Scientist: The target is a YlmC/YmxH family sporulation protein from Bacillota: MVKISDMREKEVINIRDGSRIGVIDDVEVDLGKGIVTAIIIPAPGKVFSFFGKNQDLVIHWKDILKIGIDIILVDLKEVE

The starting antibody Fv, with heavy (HC) and light (LC) chains each numbered sequentially, is: VH: QITLKESGPTLVKPTQTLTLTCTFSGFSINTPKFHASWIRQPPGKALEWLASIILGVIKNYNPSLKSRLTVTKDTSKNQVVLTMTNMDPVDTATYYCARVDSGDNDYWGQGTLVTVSS VL: DIQMTQSPSSLSTSVGDRVTITCRASQDIDDDLAWYQQKPGKAPKLLIYDADTLQSGVASRFSGSGSGTDFTFTISSLQPEDVATYFCQQYDDLPPTFGQGTKLEIK

Backbone model:
Amino acid sequence: MVKISDMREKEVINIRDGSRIGVIDDVEVDLGKGIVTAIIIPAPGKVFSFFGKNQDLVIHWKDILKIGIDIILVDLKEVE
Amino acid sequence: QITLKESGPTLVKPTQTLTLTCTFSGFSINTPKFHASWIRQPPGKALEWLASIILGVIKNYNPSLKSRLTVTKDTSKNQVVLTMTNMDPVDTATYYCARVDSGDNDYWGQGTLVTVSS
Amino acid sequence: DIQMTQSPSSLSTSVGDRVTITCRASQDIDDDLAWYQQKPGKAPKLLIYDADTLQSGVASRFSGSGSGTDFTFTISSLQPEDVATYFCQQYDDLPPTFGQGTKLEIK
């Protein structure tokens, strides 16, 4: 079984363009079903002055291709 | 030393599409948590935010312009690219690319003046 | 969009004087406000963020205060190299918007 803390040490990489997105900070859980539904990478702080209010990147489980030892591979289209 | 440089046409005719390139030196844009923005300044007027790339994958656009704007990155060339369609004389401005990070140095290109006229 | 109204539009004063510039937002933006310096023909430079926090490498004579809708930028003792246009920018909501600027000159 993979611990959530182990996932925070893995780099998230988008397979479409090879972008190194970052590491996760949190997960989304469906408490009713007891399952993880998404991983969450925080948006930058407010003073990245051109972003407005914070928009965390939520990567749903269906878009996660592989969780390796050091890497989480995801398949993200252009996100807005 | 990190530098940003805008390049592209300085004169564009109305209705044409503008493509501007921001080239990063001293820094790889294929890095975790990569952010970059495009901002313009019409002569004698306030700055106007156009678009941003956030975390290398999120793209935000100024709502008043979003149908005309596309921002992309090209990791192989270490570049961020802005495309703006259907140019009009009111779009005449100096266009900047920027990477601004609180508590760290902010980085701006020198800017490129784009004039839109017939 | 959140409108940022700056005052005054221009200011002429002497070396060593205290300079005060104000910025008003059309709605509450908490402390999500930055101050920039722009010299002719150059890109803006971030001076202050979160209304009152100095950016790294910025001289201590620059300061900011305020929250909500009313903000103040201060230069405690004007230096010759401070001749520039200064403007505020809110980042509380998209799109981030800028004040029109205050042109600062030395008599």

Colleague: All structures, and all verdicts on whether binding rises, falls or holds, are computed rather than measured.

Scientist: What happens with HC p.Gly56Arg and LC p.Tyr49Ile?

Colleague: The design is a poorer predicted binder than the start. HC Gly56, in CDR-H2, grazes target Asp17 and Ser19, while framework LC Tyr49 rests against target Val47. The mutant cannot be placed reliably, so its contacts offer no explanation.

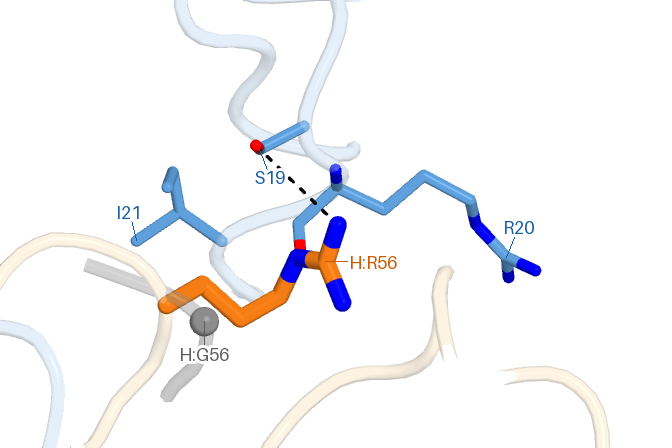
HC p.Gly56Arg, with the old residue in gray, the new in orange, and target Ser19, Arg20 and Ile21 in blue. These views use one predicted model apiece and draw its polar contacts as dashes; the description keeps to bonds found in a majority of the models.

Scientist: And LC p.Asp31Arg?

Colleague: That gives a better predicted binder, now the best design so far. The CDR-L1 aspartate only brushes target Lys46, and arginine makes no lasting contact, so the benefit may be indirect. Target Phe51 gains packing against HC Ile39, and its backbone hydrogen-bonds to HC Trp49 and Ser52. It gives up packing with HC Ser52 and Ile54, while HC His35 leaves target Pro44.

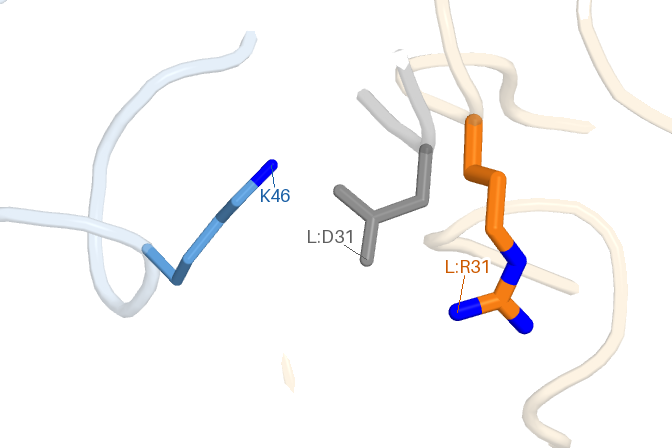
LC p.Asp31Arg, shown with target Lys46.

Scientist: Keeping that arginine, what about HC p.Ile58Tyr with LC p.Gln89Phe?

Colleague: This is a much poorer predicted binder. HC Ile58 in CDR-H2 lies against target Leu57 and Val79, and LC Gln89 in CDR-L3 hydrogen-bonds to the target Phe50 backbone. No dependable pose emerges afterward. A phenylalanine side chain cannot make that bond, and either ring might crowd its site.

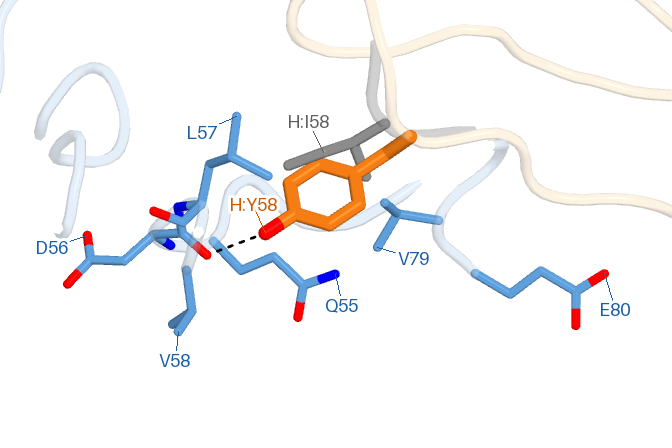
HC p.Ile58Tyr, with target Asp56, Leu57, Val79 and Glu80.

Scientist: How do HC p.Pro32Gln and p.Val100Phe fare?

Colleague: They make a poorer predicted binder. In CDR-H3, either residue at HC 100 touches target Phe50 and Phe51. In CDR-H1, proline's packing against target Arg20 gives way to a backbone bond with it and contact with target Gly22. HC Lys33 loses its backbone bond to target Ile21, suggesting a shifted loop. Packing also disappears between HC Asn30 and target Arg20, and between HC Trp108 and target Phe51.

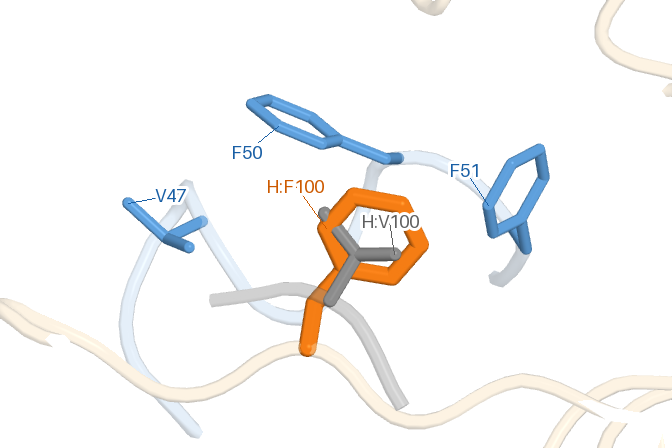
HC p.Val100Phe, with target Val47, Phe50 and Phe51.

Scientist: What about HC p.Ser37Met and p.Val57Asn?

Colleague: A far poorer predicted binder results, with no trustworthy pose. Beforehand, HC Ser37 in CDR-H1 touches target Phe51, and HC Val57 in CDR-H2 touches target Ile21. Methionine may be too large, or asparagine too polar for a hydrophobic neighbor; their effects cannot be separated.

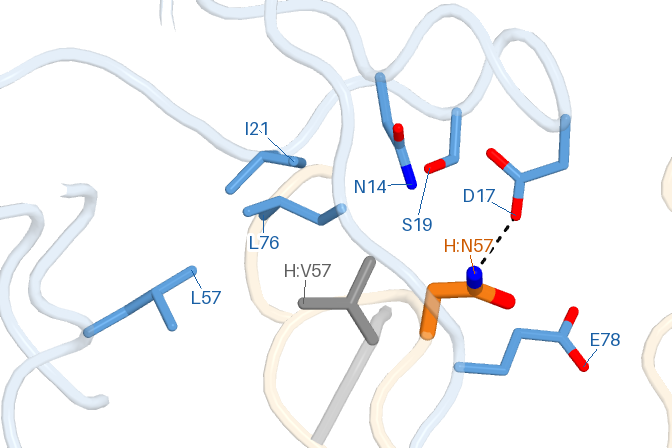
HC p.Val57Asn, with target Ile21, Leu57 and Leu76.

Scientist: And HC p.Pro32Ser with p.Asp101Ser?

Colleague: That too is a much poorer predicted binder than the best design so far. HC Pro32 meets target Arg20, and HC Asp101 in CDR-H3 meets target Val47. The mutant's placement is uncertain, though replacing rigid proline could loosen CDR-H1.

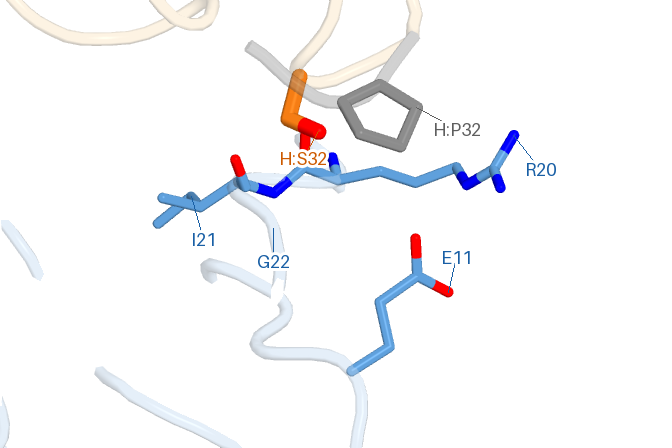
HC p.Pro32Ser laid onto the earlier design's pose, with target Glu11, Arg20, Ile21 and Gly22.

Scientist: What does HC p.Pro32Val do alone?

Colleague: It yields a poorer predicted binder. Valine touches target Gly22 instead of Arg20. Although HC Val57 gains target Leu76, HC Lys33 again loses its backbone bond to target Ile21, and HC Trp108 leaves target Phe51. Proline probably shapes the loop for backbone pairing, which fits all three replacements.

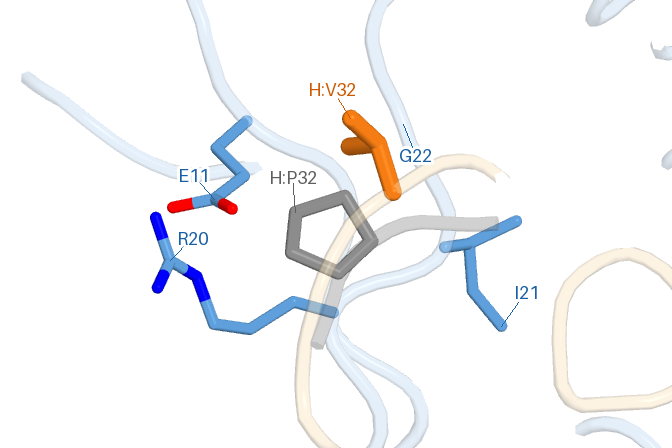
HC p.Pro32Val, with target Glu11, Arg20, Ile21 and Gly22.

Scientist: And LC p.Tyr91Ser?

Colleague: This single mutation makes a far poorer predicted binder. The CDR-L3 tyrosine lies against target Ser49 and Phe50, whereas the serine design has no reliable pose. A small polar side chain presumably cannot replace the ring's broad packing surface.

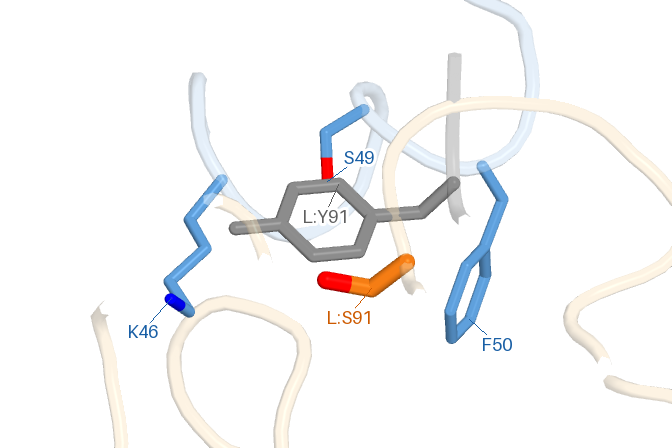
LC p.Tyr91Ser, with target Lys46, Ser49 and Phe50.

Scientist: What comes of HC p.Leu55Ile and p.Asn60Val?

Colleague: The design is a poorer predicted binder. Both sit in CDR-H2, where leucine touches target Pro44 and asparagine hydrogen-bonds to the target Lys53 backbone. Valine's side chain cannot supply that bond, but without a clear pose the cause stays open.

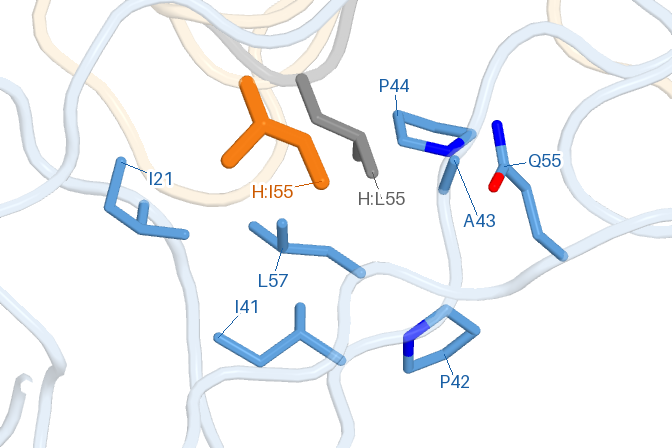
HC p.Leu55Ile, with target Ile41, Pro42, Pro44 and Leu57.

Scientist: How about HC p.Lys33Tyr with p.Asp106Ile?

Colleague: Together they give a better predicted binder, and both carry forward. HC Tyr33 keeps lysine's backbone bond to target Ile21, adds packing against target Gly22 and Pro44, and hydrogen-bonds to the target Val23 backbone. In CDR-H3, aspartate has no stable partner, while isoleucine reaches target Val47, Phe50 and Phe51. HC His35 also gains a bond to the target Phe48 backbone, although some packing is lost, including HC Val100 against target Phe50. Trading charges for packing surface seems to suit these largely nonpolar patches, but neither mutation can claim the credit alone.

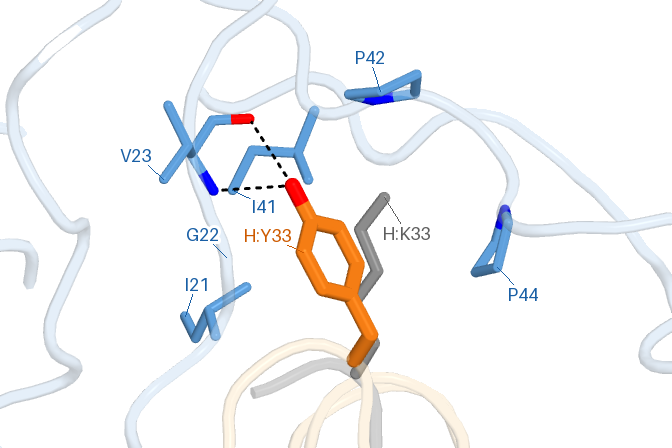
HC p.Lys33Tyr, with target Ile21, Gly22, Val23 and Pro44.

Scientist: From there, what do HC p.Asn30Thr and p.Leu55Phe do?

Colleague: The result is a better predicted binder and becomes the best design so far. In CDR-H1, asparagine touches target Arg20 and bonds to its backbone; threonine pairs with it backbone to backbone and touches target Gly18 and Ser19. HC Leu55 reaches only target Leu57, whereas phenylalanine adds target Ile41, Pro42, Phe48 and Asp56. Elsewhere, HC Tyr33 gains target Ile41, while HC Val100 loses target Phe48. The ring plausibly fills a mostly hydrophobic hollow, though its contribution is not isolated.

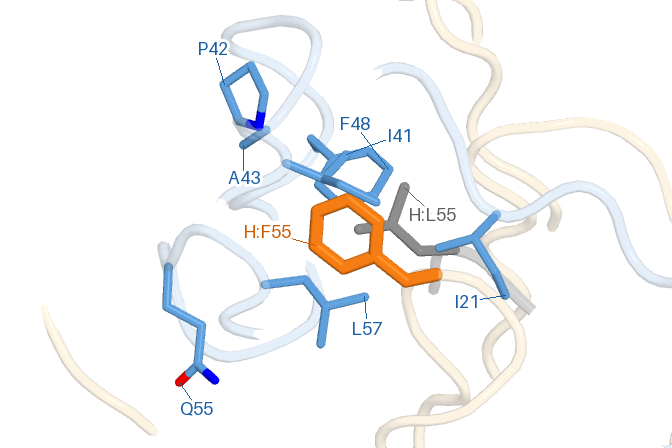
HC p.Leu55Phe, with target Ile41, Pro42, Phe48 and Leu57.

Scientist: And HC p.Ile54Tyr with LC p.Gln89Val?

Colleague: That pair makes a poorer predicted binder. The CDR-H2 tyrosine keeps isoleucine's contact with target Phe48, and both touches target Phe51 and Gly52 and bonds to their backbones. However, LC Val89 lacks glutamine's bond to the target Phe50 backbone, and HC His35 loses its bond to target Phe48. Leaving those backbone groups without their partners may cost more than the new contacts repay.

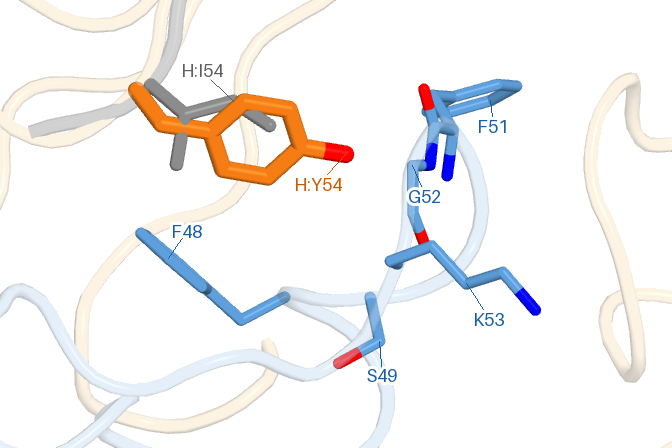
HC p.Ile54Tyr, with target Phe48, Phe51 and Gly52.

Scientist: What about LC p.Tyr49Val?

Colleague: It is a comparable predicted binder, so tyrosine stays. Tyrosine touches target Lys46 and Phe50; valine keeps only the latter, while HC Val100 regains target Phe48. The ring appears dispensable in this design.

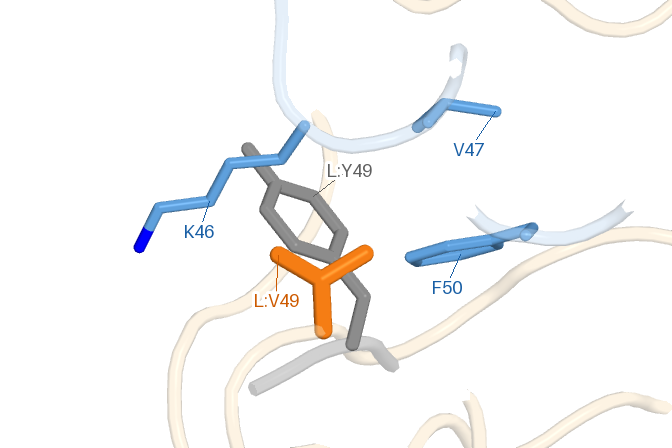
LC p.Tyr49Val, with target Lys46, Val47 and Phe50.

Scientist: And LC p.Asp32Gln?

Colleague: As a predicted binder it is about equal, and the mutation is not kept. This CDR-L1 aspartate forms a salt bridge with target Lys46 in the starting design, but hardly reaches it in the best design so far. Glutamine has no persistent contact, so apparently little is lost.

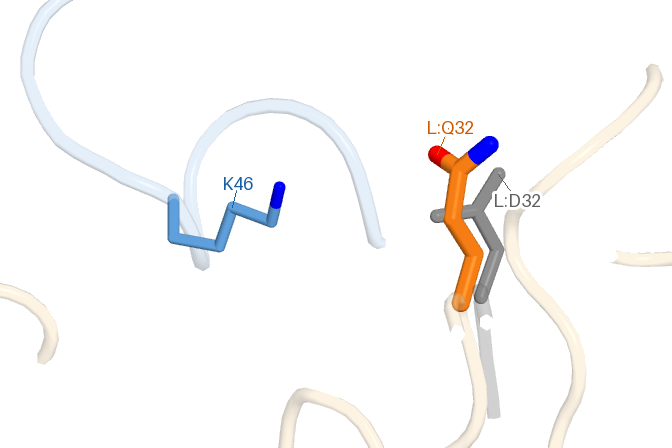
LC p.Asp32Gln, shown with target Lys46.

Scientist: What happens with HC p.Thr31Leu and p.Ile58Pro?

Colleague: They produce a much poorer predicted binder. Either residue at HC 31, in CDR-H1, merely skims target Arg20. HC Ile58 sits against target Leu57, while proline only grazes target Leu57 and Val79. Target Val79 also loses its backbone bond with HC Val57 and packing with HC Lys59, and HC Thr75 loses its bond to target Asp17. Proline, conformationally restricted and lacking an amide hydrogen, may distort the pairing stretch of CDR-H2, though leucine could contribute.

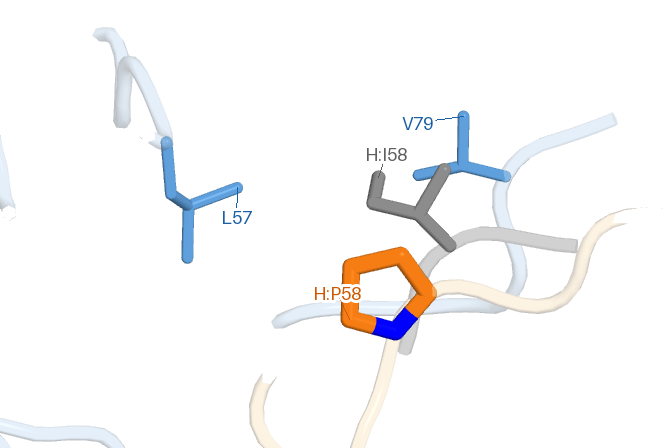
HC p.Ile58Pro, with target Leu57 and Val79.

Scientist: Which design ranks highest overall?

Colleague: The one carrying LC p.Asp31Arg and HC p.Asn30Thr, p.Lys33Tyr, p.Leu55Phe and p.Asp106Ile. It is a far better predicted binder than the start, with a confidently modelled interface: VH: QITLKESGPTLVKPTQTLTLTCTFSGFSITTPYFHASWIRQPPGKALEWLASIIFGVIKNYNPSLKSRLTVTKDTSKNQVVLTMTNMDPVDTATYYCARVDSGDNIYWGQGTLVTVSS VL: DIQMTQSPSSLSTSVGDRVTITCRASQDIDRDLAWYQQKPGKAPKLLIYDADTLQSGVASRFSGSGSGTDFTFTISSLQPEDVATYFCQQYDDLPPTFGQGTKLEIK

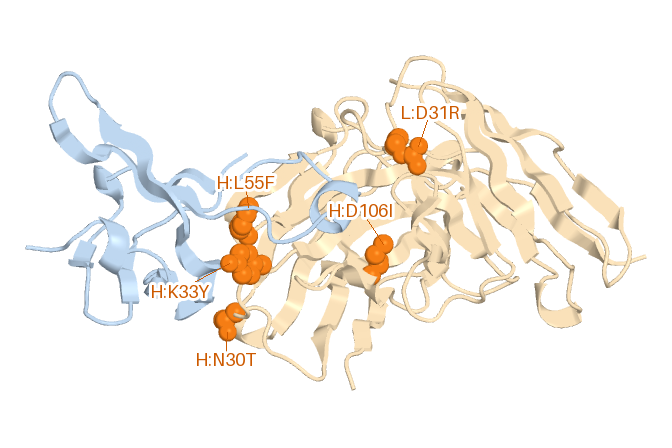
The whole final complex, with the target pale blue, the binder pale orange and side chains that differ from the start as orange spheres.

Scientist: So what does this target want from a binder?

Colleague: The predictions favor a largely hydrophobic enclosure for target Val47, Phe48, Phe50 and Phe51, including aliphatic side chains at HC 54, 100 and 106 and a ring at LC 91. Within it, HC His35, HC Ser52 and LC Gln89 supply polar partners for the target backbone. Aromatics at HC 33 and 55 cover the patch around target Ile41, though each is supported only as half of a pair.

They also favor backbone pairing: HC Thr30 and Tyr33 with target Arg20 and Ile21, apparently supported by HC Pro32, and HC Val57 and Lys59 with target Val79, with isoleucine between them. HC Lys59, Lys66 and Lys73 complement target Glu78, Glu80 and Asp17, respectively. Arginine is preferred to aspartate at LC 31, without a direct contact to explain it.

The predictions argue against replacing HC Pro32 or shrinking LC Tyr91 to serine and, less certainly because the mutations come paired, against tyrosine or proline at HC 58 and nonpolar residues at LC 89. Added packing is favored where the hydrogen bonds to the target backbone survive.